Editing a nanobody against an archaeal L7Ae family protein

Target, a ribosomal L7Ae/L30e/S12e/Gadd45 family protein from the DPANN group: MSVEDLKKIINENIIIGTDRVIKGLKNNKIKKVFLASNCKKQTKEDILHYAKLGKIQVVELNIPNEEVGIVCKKPFSISVIGY

Starting nanobody (VHH): QVQLVETGGGLVQPGGSLRLSCTASGFTSNRYYSNWVRQAPGKGLEWLSGILERRGITYYADSVKGRFTISRDNAKNTLYLQMNSLQPDDTAVYFCAKRPVNKEYSGNPLALMDYWGQGTQVTVSS

Backbone model:
Amino acid sequence: MSVEDLKKIINENIIIGTDRVIKGLKNNKIKKVFLASNCKKQTKEDILHYAKLGKIQVVELNIPNEEVGIVCKKPFSISVIGY
Amino acid sequence: QVQLVETGGGLVQPGGSLRLSCTASGFTSNRYYSNWVRQAPGKGLEWLSGILERRGITYYADSVKGRFTISRDNAKNTLYLQMNSLQPDDTAVYFCAKRPVNKEYSGNPLALMDYWGQGTQVTVSS
């Protein structure tokens, strides 16, 4: 399941947050993107646009941003993660 | 009319302990992360610890892990920070702050703290 893939990389140098991930996509610094299940429509559309240009896989998780924060062991909610 | 009020600061010798309290009033939900943040003289804000109110899950900065313990008394709506093995570089104004759970990370972990207390001074000195 997609959450298990996220768990495998949380100890790597992950990029957190919409603006930082979009910047990383534009600079070819991201191999994969994870989206929370409740990611805002506009944010998802922006991510998909830049990911498509770079042929980067986007994984839509089945957990909401609060749970993504917990999985990543961060004291905040997270909608967008880049690897 | 929400309010956060910190208490428990003071002067302590190196190696000593203090417990800070943050009493919250006027809040009608538990959809927040509650946090401790400090500001040493002439320095910026440093996030120390947080707790996800709904789940009780705690988080610590590496600089305080093992010495500080965050906890919350739900009945009193009070957040605590137990500080042990205090050193002079722990001298700072300590704030409690709340971040709504539904506000997303934007690149600055201190951003989106919607509510701040006034702070309490902790001084660690011989």
């Amino acid at each position: 399941m997609s959450v298990e893939d996220l768990k495998k990389i949380i100890n790597e140098n992950i990029i957190i947050g919409t603006d930082r991930v979009i910047k990383g996509l534009k600079n070819n610094k991201i191999k994969k993107v994870f989206l929370a299940s409740n990611c805002k429509k506009q944010t998802k559309e922006d991510i998909l646009h830049y990911a498509k240009l770079g042929k980067i896989q986007v994984v839509e998780l089945n957990i909401p941003n609060e749970e993504v924060g917990i999985v990543c062991k961060k004291p905040f909610s997270i909608s967008v993660i880049g690897y | 009319q929400v309010q956060l009020v910190e208490t428990g600061g003071g002067l302590v010798q190196p190696g000593g302990s203090l417990r800070l309290s943050c009493t919250a009033s006027g809040f009608t939900s538990n959809r927040y992360y509650s946090n401790w943040v400090r500001q040493a003289p002439g320095k910026g804000l440093e996030w120390l610890s947080g707790i996800l109110e709904r789940r009780g899950i705690t988080y610590y900065a590496d600089s305080v892990k093992g010495r500080f313990t965050i906890s919350r008394d739900n009945a009193k709506n009070t957040l605590y920070l137990q500080m042990n093995s205090l050193q002079p570089d722990d001298t700072a104004v300590y704030f409690c702050a709340k971040r709504p759970v539904n506000k997303e990370y934007s690149g600055n972990p201190l951003a989106l703290m919607d509510y701040w207390g006034q702070g309490t001074q902790v001084t660690v000195s011989s």

All structures and binding outcomes here were computed, and none came from an assay. Residues were numbered sequentially along each chain, without an antibody numbering scheme.

The target site included a loop from K73 to S77, presenting the nonpolar rings of P75 and F76, and a helical stretch carrying N65, E66, E67 and I70. Target residues I16 to R20 and I78 to V80 lay alongside.

At the start, binder Y33 (CDR1), W47 (framework) and Y59 (CDR2) gathered around target P75. In CDR2, L52 and I57 rested on the helix, while R54 and R55 formed salt bridges to its E66 and E67. CDR3 engaged the target through R99, V101, E104 and Y105.

The first candidate was E104D, in CDR3. With this edit adopted, the target was predicted to be held more tightly. The glutamate had touched and hydrogen-bonded to target S79. Aspartate kept that contact, added hydrogen bonds to target N65 and S77, and packed against S77 and I78, while the backbone of binder K103 also bonded to S77. The shorter acid appeared to fit this polar cluster, and E104D became the current lead.

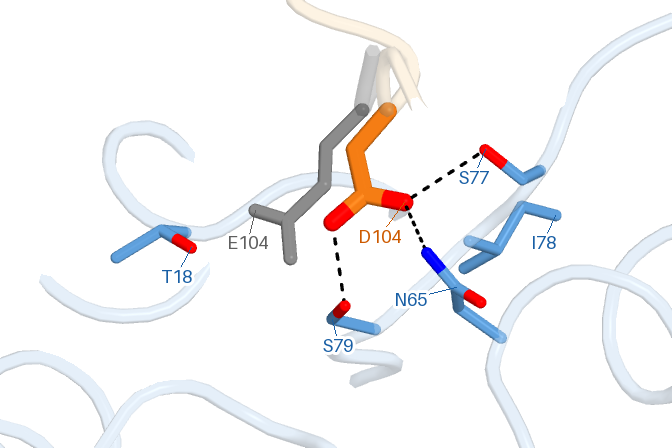
Binder E104D near target N65, S77, I78 and S79, with the old side chain gray, the new one orange and target residues blue. Here and below, any dashes link polar atoms that lie close in one sampled model; only those that persist from model to model count as bonds in the text.

Relative to the current lead, L52N in CDR2 made the predicted interaction neither stronger nor weaker. Leucine's packing against target I70 gave way to a hydrogen bond with E66, and binder K103 and D104 lost their bonds to target S77. The polar gain may have roughly balanced the losses. Leucine stayed.

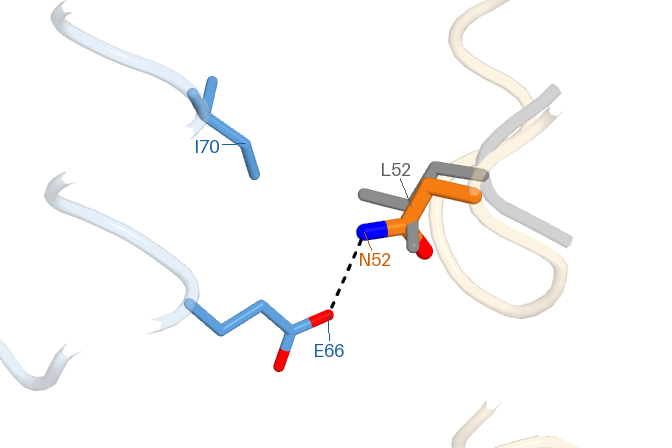
Binder L52N with target E66 and I70.

Against the target, the Y33W form performed worse than the current lead in the predictions. Tryptophan lay against target P75 and F76 as tyrosine had, but binder K103 and D104 lost their bonds to target S77, and D104 left I78. The larger ring found no new partner and may have disturbed CDR3. It was dropped.

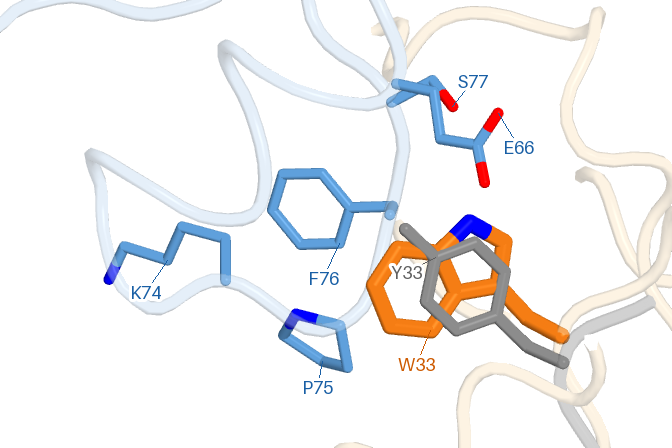
Binder Y33W with target P75, F76 and S77.

P109I in the binder's CDR3: predicted to bind better than the current lead. Proline had reached only target F76, whereas isoleucine covered P75 as well. A branched hydrocarbon plausibly suited these adjacent nonpolar rings enough to outweigh the loss of the bonds from binder K103 and D104 to target S77. The current lead became E104D+P109I.

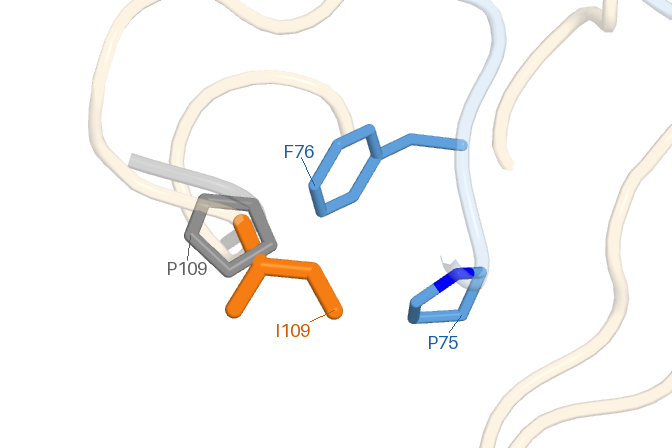
Binder P109I with target P75 and F76.

Were D104H adopted, the target was expected to be held far more weakly. Aspartate had hydrogen-bonded to target N65 and S79 and packed along S77 to S79. Histidine could not be placed reliably, so its contacts were unknown. A poor fit of the bulkier, non-acidic ring was only a possible explanation. The edit was rejected.

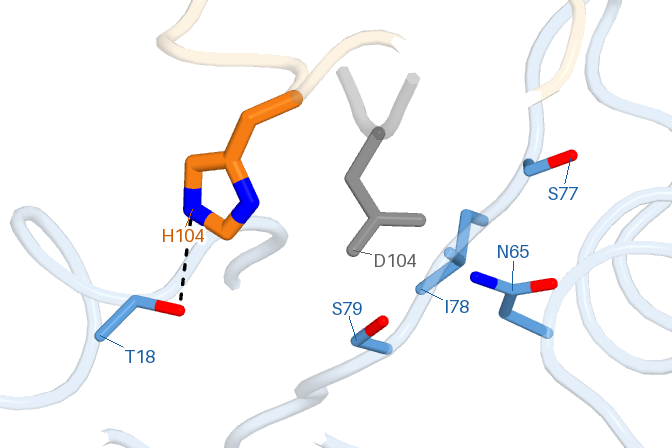
Binder D104H with target N65, S77, I78 and S79.

Compared with the current lead, R99H in CDR3 strengthened the modelled interaction. Arginine, which by now leaned on target F76, was replaced by a histidine that hydrogen-bonded to the P75 backbone. Binder L112 gained contact with F76, perhaps because the compact ring left it room. Binder R55 lost its packing on target I70, as did D104 on S77 and I78. The current lead became R99H+E104D+P109I.

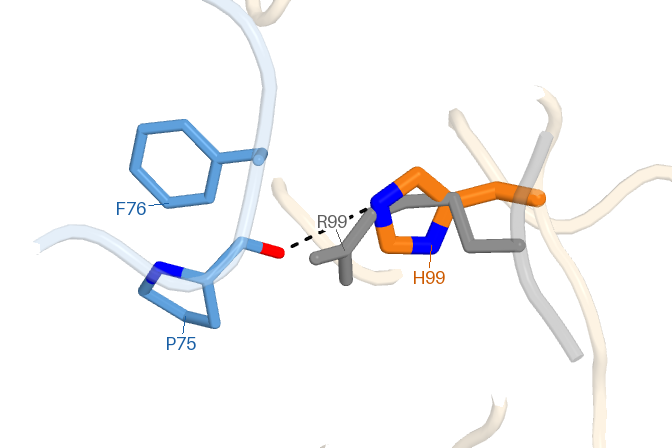
Binder R99H with target P75 and F76.

On this new background, the Y33W form was computed to perform worse than the current lead. Tryptophan again kept tyrosine's contacts with target P75 and F76, and this time binder L52 came away from target I70. The repeated result suggested that the surrounding interface accommodated the bigger ring poorly. Tyrosine stayed.

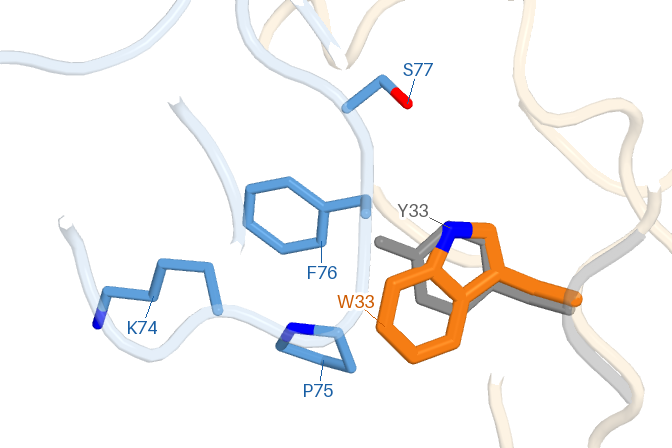
Binder Y33W with target K74, P75, F76 and S77.

R31K in the binder's CDR1: predicted to be on par with the current lead. Arginine had formed a salt bridge to target E66, while lysine found no lasting partner. That bridge seemed dispensable, possibly because binder R54 also paired with E66. The edit was not kept.

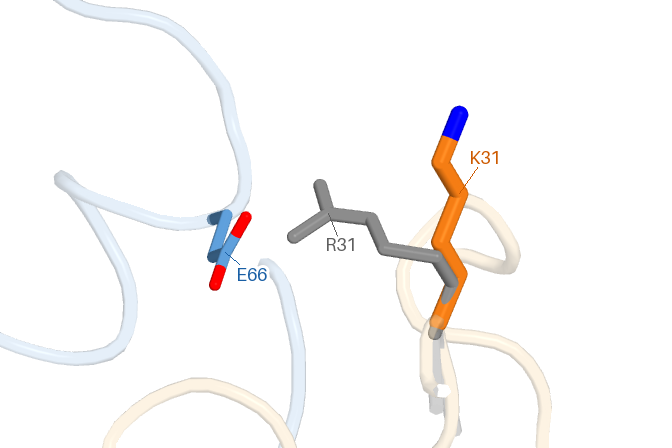
Binder R31K with target E66.

With R55Y in place, the target was predicted to be held about equally tightly. The salt bridge to target E67 was exchanged for ring packing against I70, and binder R54 lost its bridge to E66. Nonpolar contact may have compensated for the lost charge pairs. The current lead was unchanged.

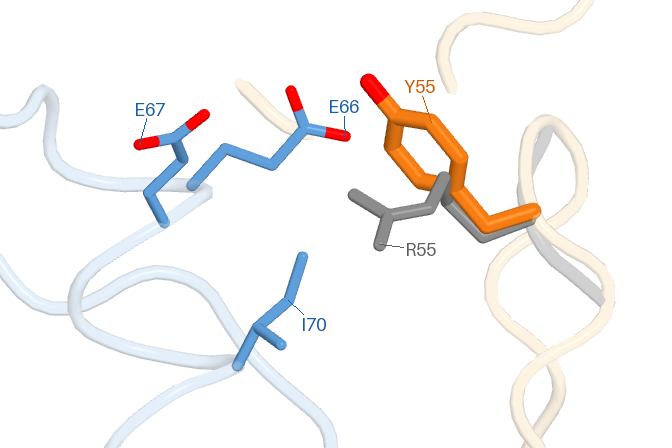
Binder R55Y with target E66, E67 and I70.

Relative to the current lead, Y33L weakened the computed interaction. Leucine still met target P75 but no longer reached F76. Binder D104 also lost its packing against target S79, although the backbone of binder N102 gained a bond to N65. With both a smaller and a larger replacement disfavored, tyrosine seemed well sized to span P75 and F76, and it was retained.

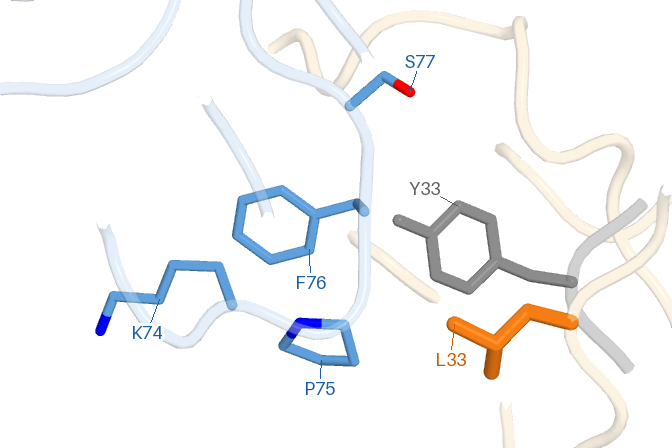
Binder Y33L with target K74, P75, F76 and S77.

The D104E form, which restored the starting residue, was predicted to perform better against the target than the current lead. Aspartate had bonded to target N65 and S79. The longer glutamate instead packed against G17 and T18 and hydrogen-bonded to both the backbone and side chain of T18. Binder R55 regained target I70, while Y105 lost its backbone bond to S77. The edits at 99 and 109 had apparently changed which length of acid fitted. The current lead became R99H+P109I.

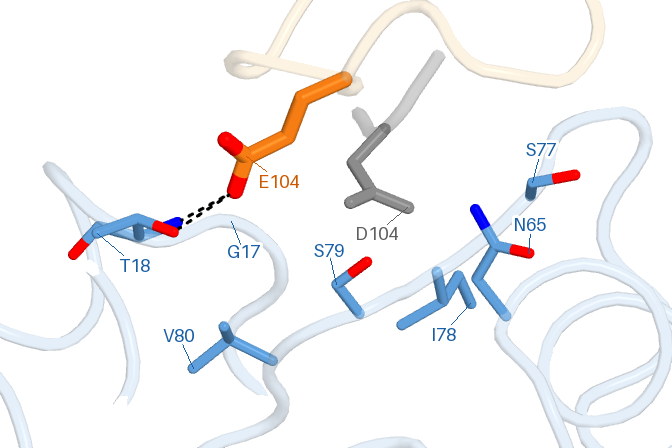
Binder D104E with target G17, T18, N65 and S79.

R55F in the binder: expected to bind about as well as the current lead. Phenylalanine kept the contact with target I70 but could not pair with E67. Binder Y33 gained a hydrogen bond to the target F76 backbone, and L52 lost contact with E66. As with tyrosine, an aromatic ring seemed an even trade here. Arginine stayed.

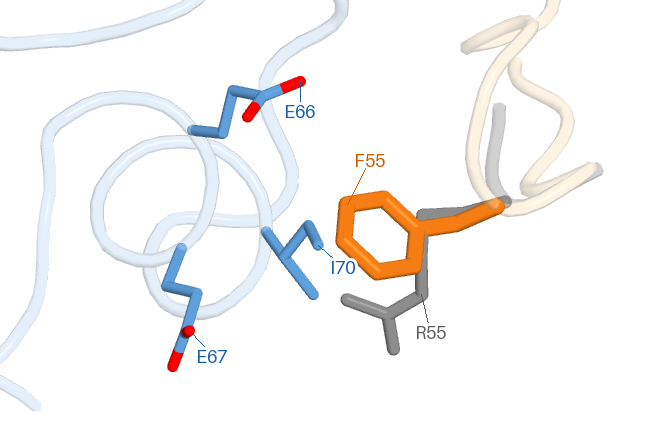
Binder R55F with target E66, E67 and I70.

Were R54L adopted, the target was predicted to be held more weakly. The salt bridge to target E66 disappeared, and leucine made no persistent contact in return. Packing was also lost between binder R55 and target I70, and between binder E104 and target G17 and T18. A hydrocarbon probably had little to offer this acidic spot, and the edit was dropped.

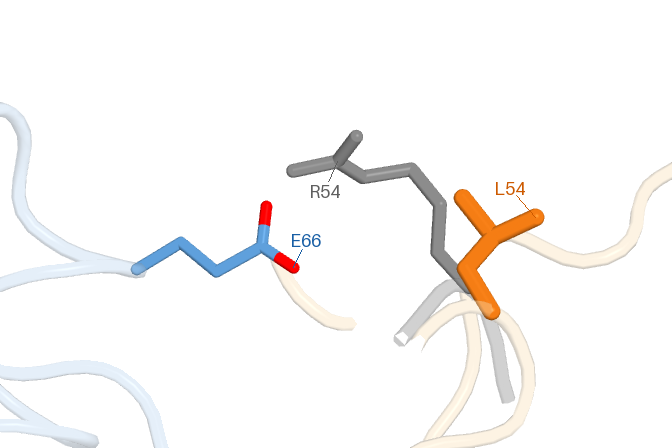
Binder R54L with target E66.

Relative to the current lead, I109Y made the modelled interaction far weaker. Tyrosine touched target P75 and F76 just as isoleucine had, and binder H99 gained contact with F76. Binder E104 exchanged target G17 and the T18 backbone for S79, and R55 left I70. Crowding by the larger ring was possible, but the contacts did not explain so large a drop. Isoleucine stayed.

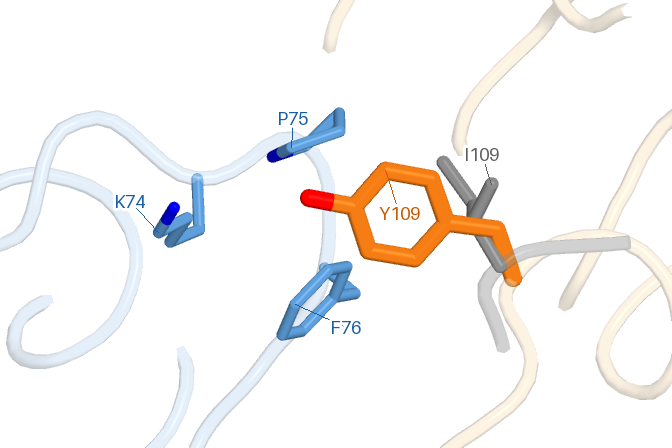
Binder I109Y with target K74, P75 and F76.

Against the target, the Y105L form was computed to perform worse than the current lead. Tyrosine had spanned target I16 and F76, whereas leucine reached only F76. Neighboring binder E104 shifted from target G17 and T18 to N65 and S79. The ring's reach to I16 may have helped hold this part of CDR3 in position. The edit was rejected.

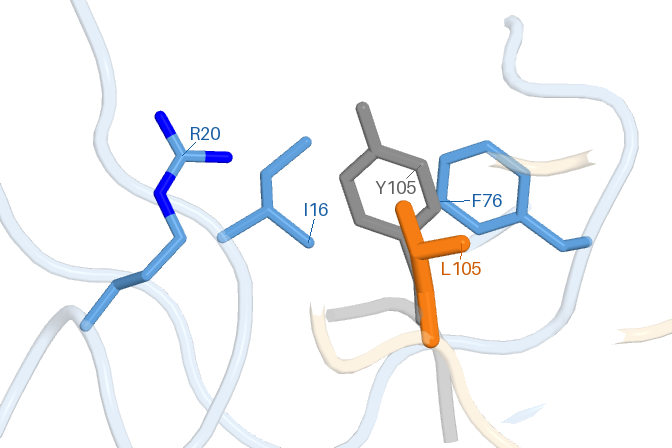
Binder Y105L with target I16, R20 and F76.

L112H in the binder's CDR3: predicted to bind far more poorly than the current lead. Leucine had rested against target F76, which histidine only grazed. Binder R55 lost target I70, and E104 lost G17 and the T18 backbone. A polar ring was probably a poor substitute in the nonpolar cluster around F76, so leucine stayed.

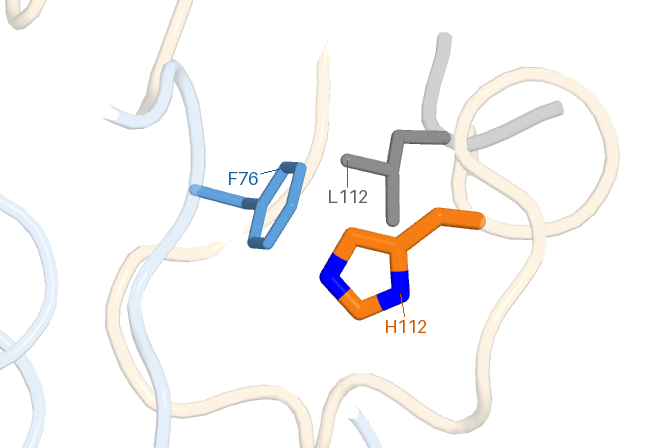
Binder L112H with target F76.

With L52N applied to the current lead, the target was expected to be held more weakly. Asparagine again hydrogen-bonded to target E66, but the leucine it replaced now packed against both E66 and I70. Binder E104 also lost its packing on target G17 and T18 and its bond to the T18 backbone. Having more to lose may explain why a formerly neutral edit now carried a cost. It was not kept.

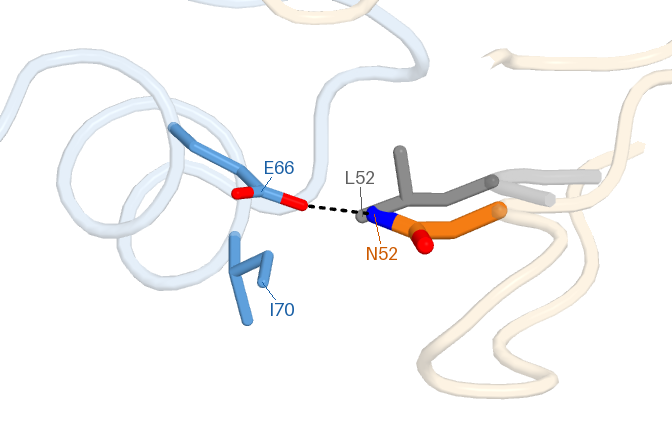
Binder L52N with target E66 and I70.

Compared with the current lead, Y59E in CDR2 made the predicted interaction far weaker. Glutamate lay along target K73, K74 and P75 as tyrosine had, but formed no salt bridge with either lysine. Binder E104 again lost much of its contact with target G17 and T18. This stretch seemed to favor a broad ring against its hydrocarbon portions over an opposite charge. Tyrosine was retained.

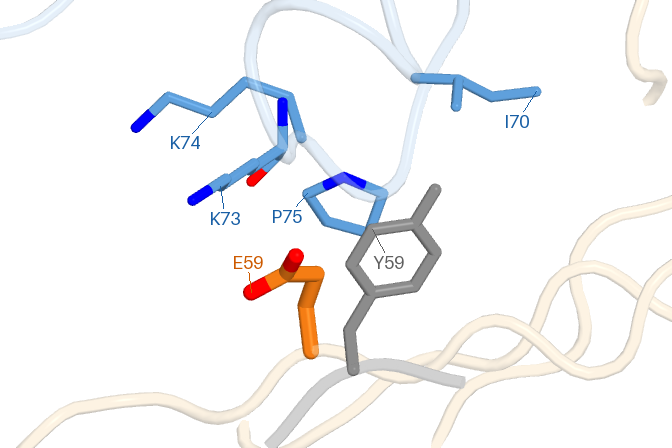
Binder Y59E with target I70, K73, K74 and P75.

Against the target, the N102K form performed worse than the current lead in the predictions. The CDR3 asparagine had hydrogen-bonded to target N65, which lysine scarcely reached, and binder E104 loosened from target G17 and T18. A short neutral amide probably matched N65 better than a long charged chain. The edit was dropped.

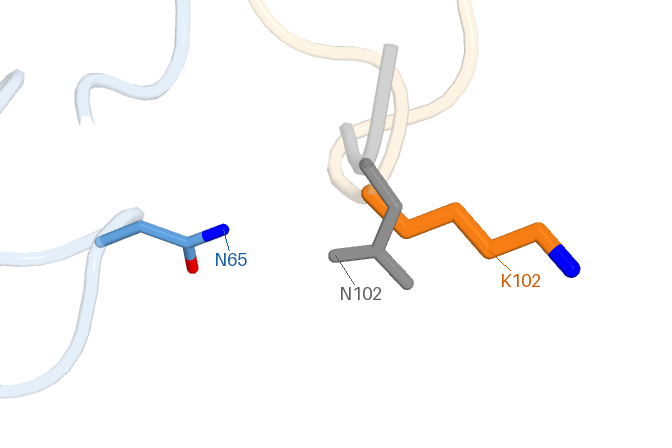
Binder N102K with target N65.

The best design overall was R99H+P109I, with position 104 back at its original glutamate. It was predicted to bind far better than the starting nanobody, and its interface was modelled with confidence.

Final sequence: QVQLVETGGGLVQPGGSLRLSCTASGFTSNRYYSNWVRQAPGKGLEWLSGILERRGITYYADSVKGRFTISRDNAKNTLYLQMNSLQPDDTAVYFCAKHPVNKEYSGNILALMDYWGQGTQVTVSS

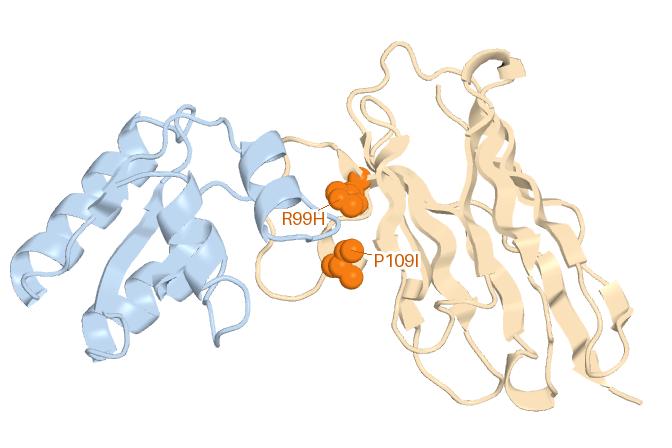
The final complex, with the target pale blue, the binder pale orange and the side chains of R99H+P109I as orange spheres.

The predictions favored a close-fitting, largely nonpolar enclosure of target P75 and F76. On the binder, this meant tyrosines at 33, 59 and 105, branched aliphatic residues at 109 and 112, and a histidine at 99 bonding to the P75 backbone. Binder W47, I57 and V101 also contacted the target but were never varied. Along the target helix, the favored binder residues were leucine at 52, arginine at 54 facing E66, and asparagine at 102 facing N65. Binder position 104 favored an acid whose best length depended on its surroundings, with glutamate reaching target T18 once H99 and I109 were present.

There was latitude in the binder for lysine at 31 and an aromatic ring at 55. The predictions argued most strongly against histidine at 104 or 112, tyrosine at 109 and glutamate at 59. They also disfavored resizing Y33, shortening Y105, making position 52 polar in the final background, and giving up the polar pairings of R54 and N102 with nothing in return.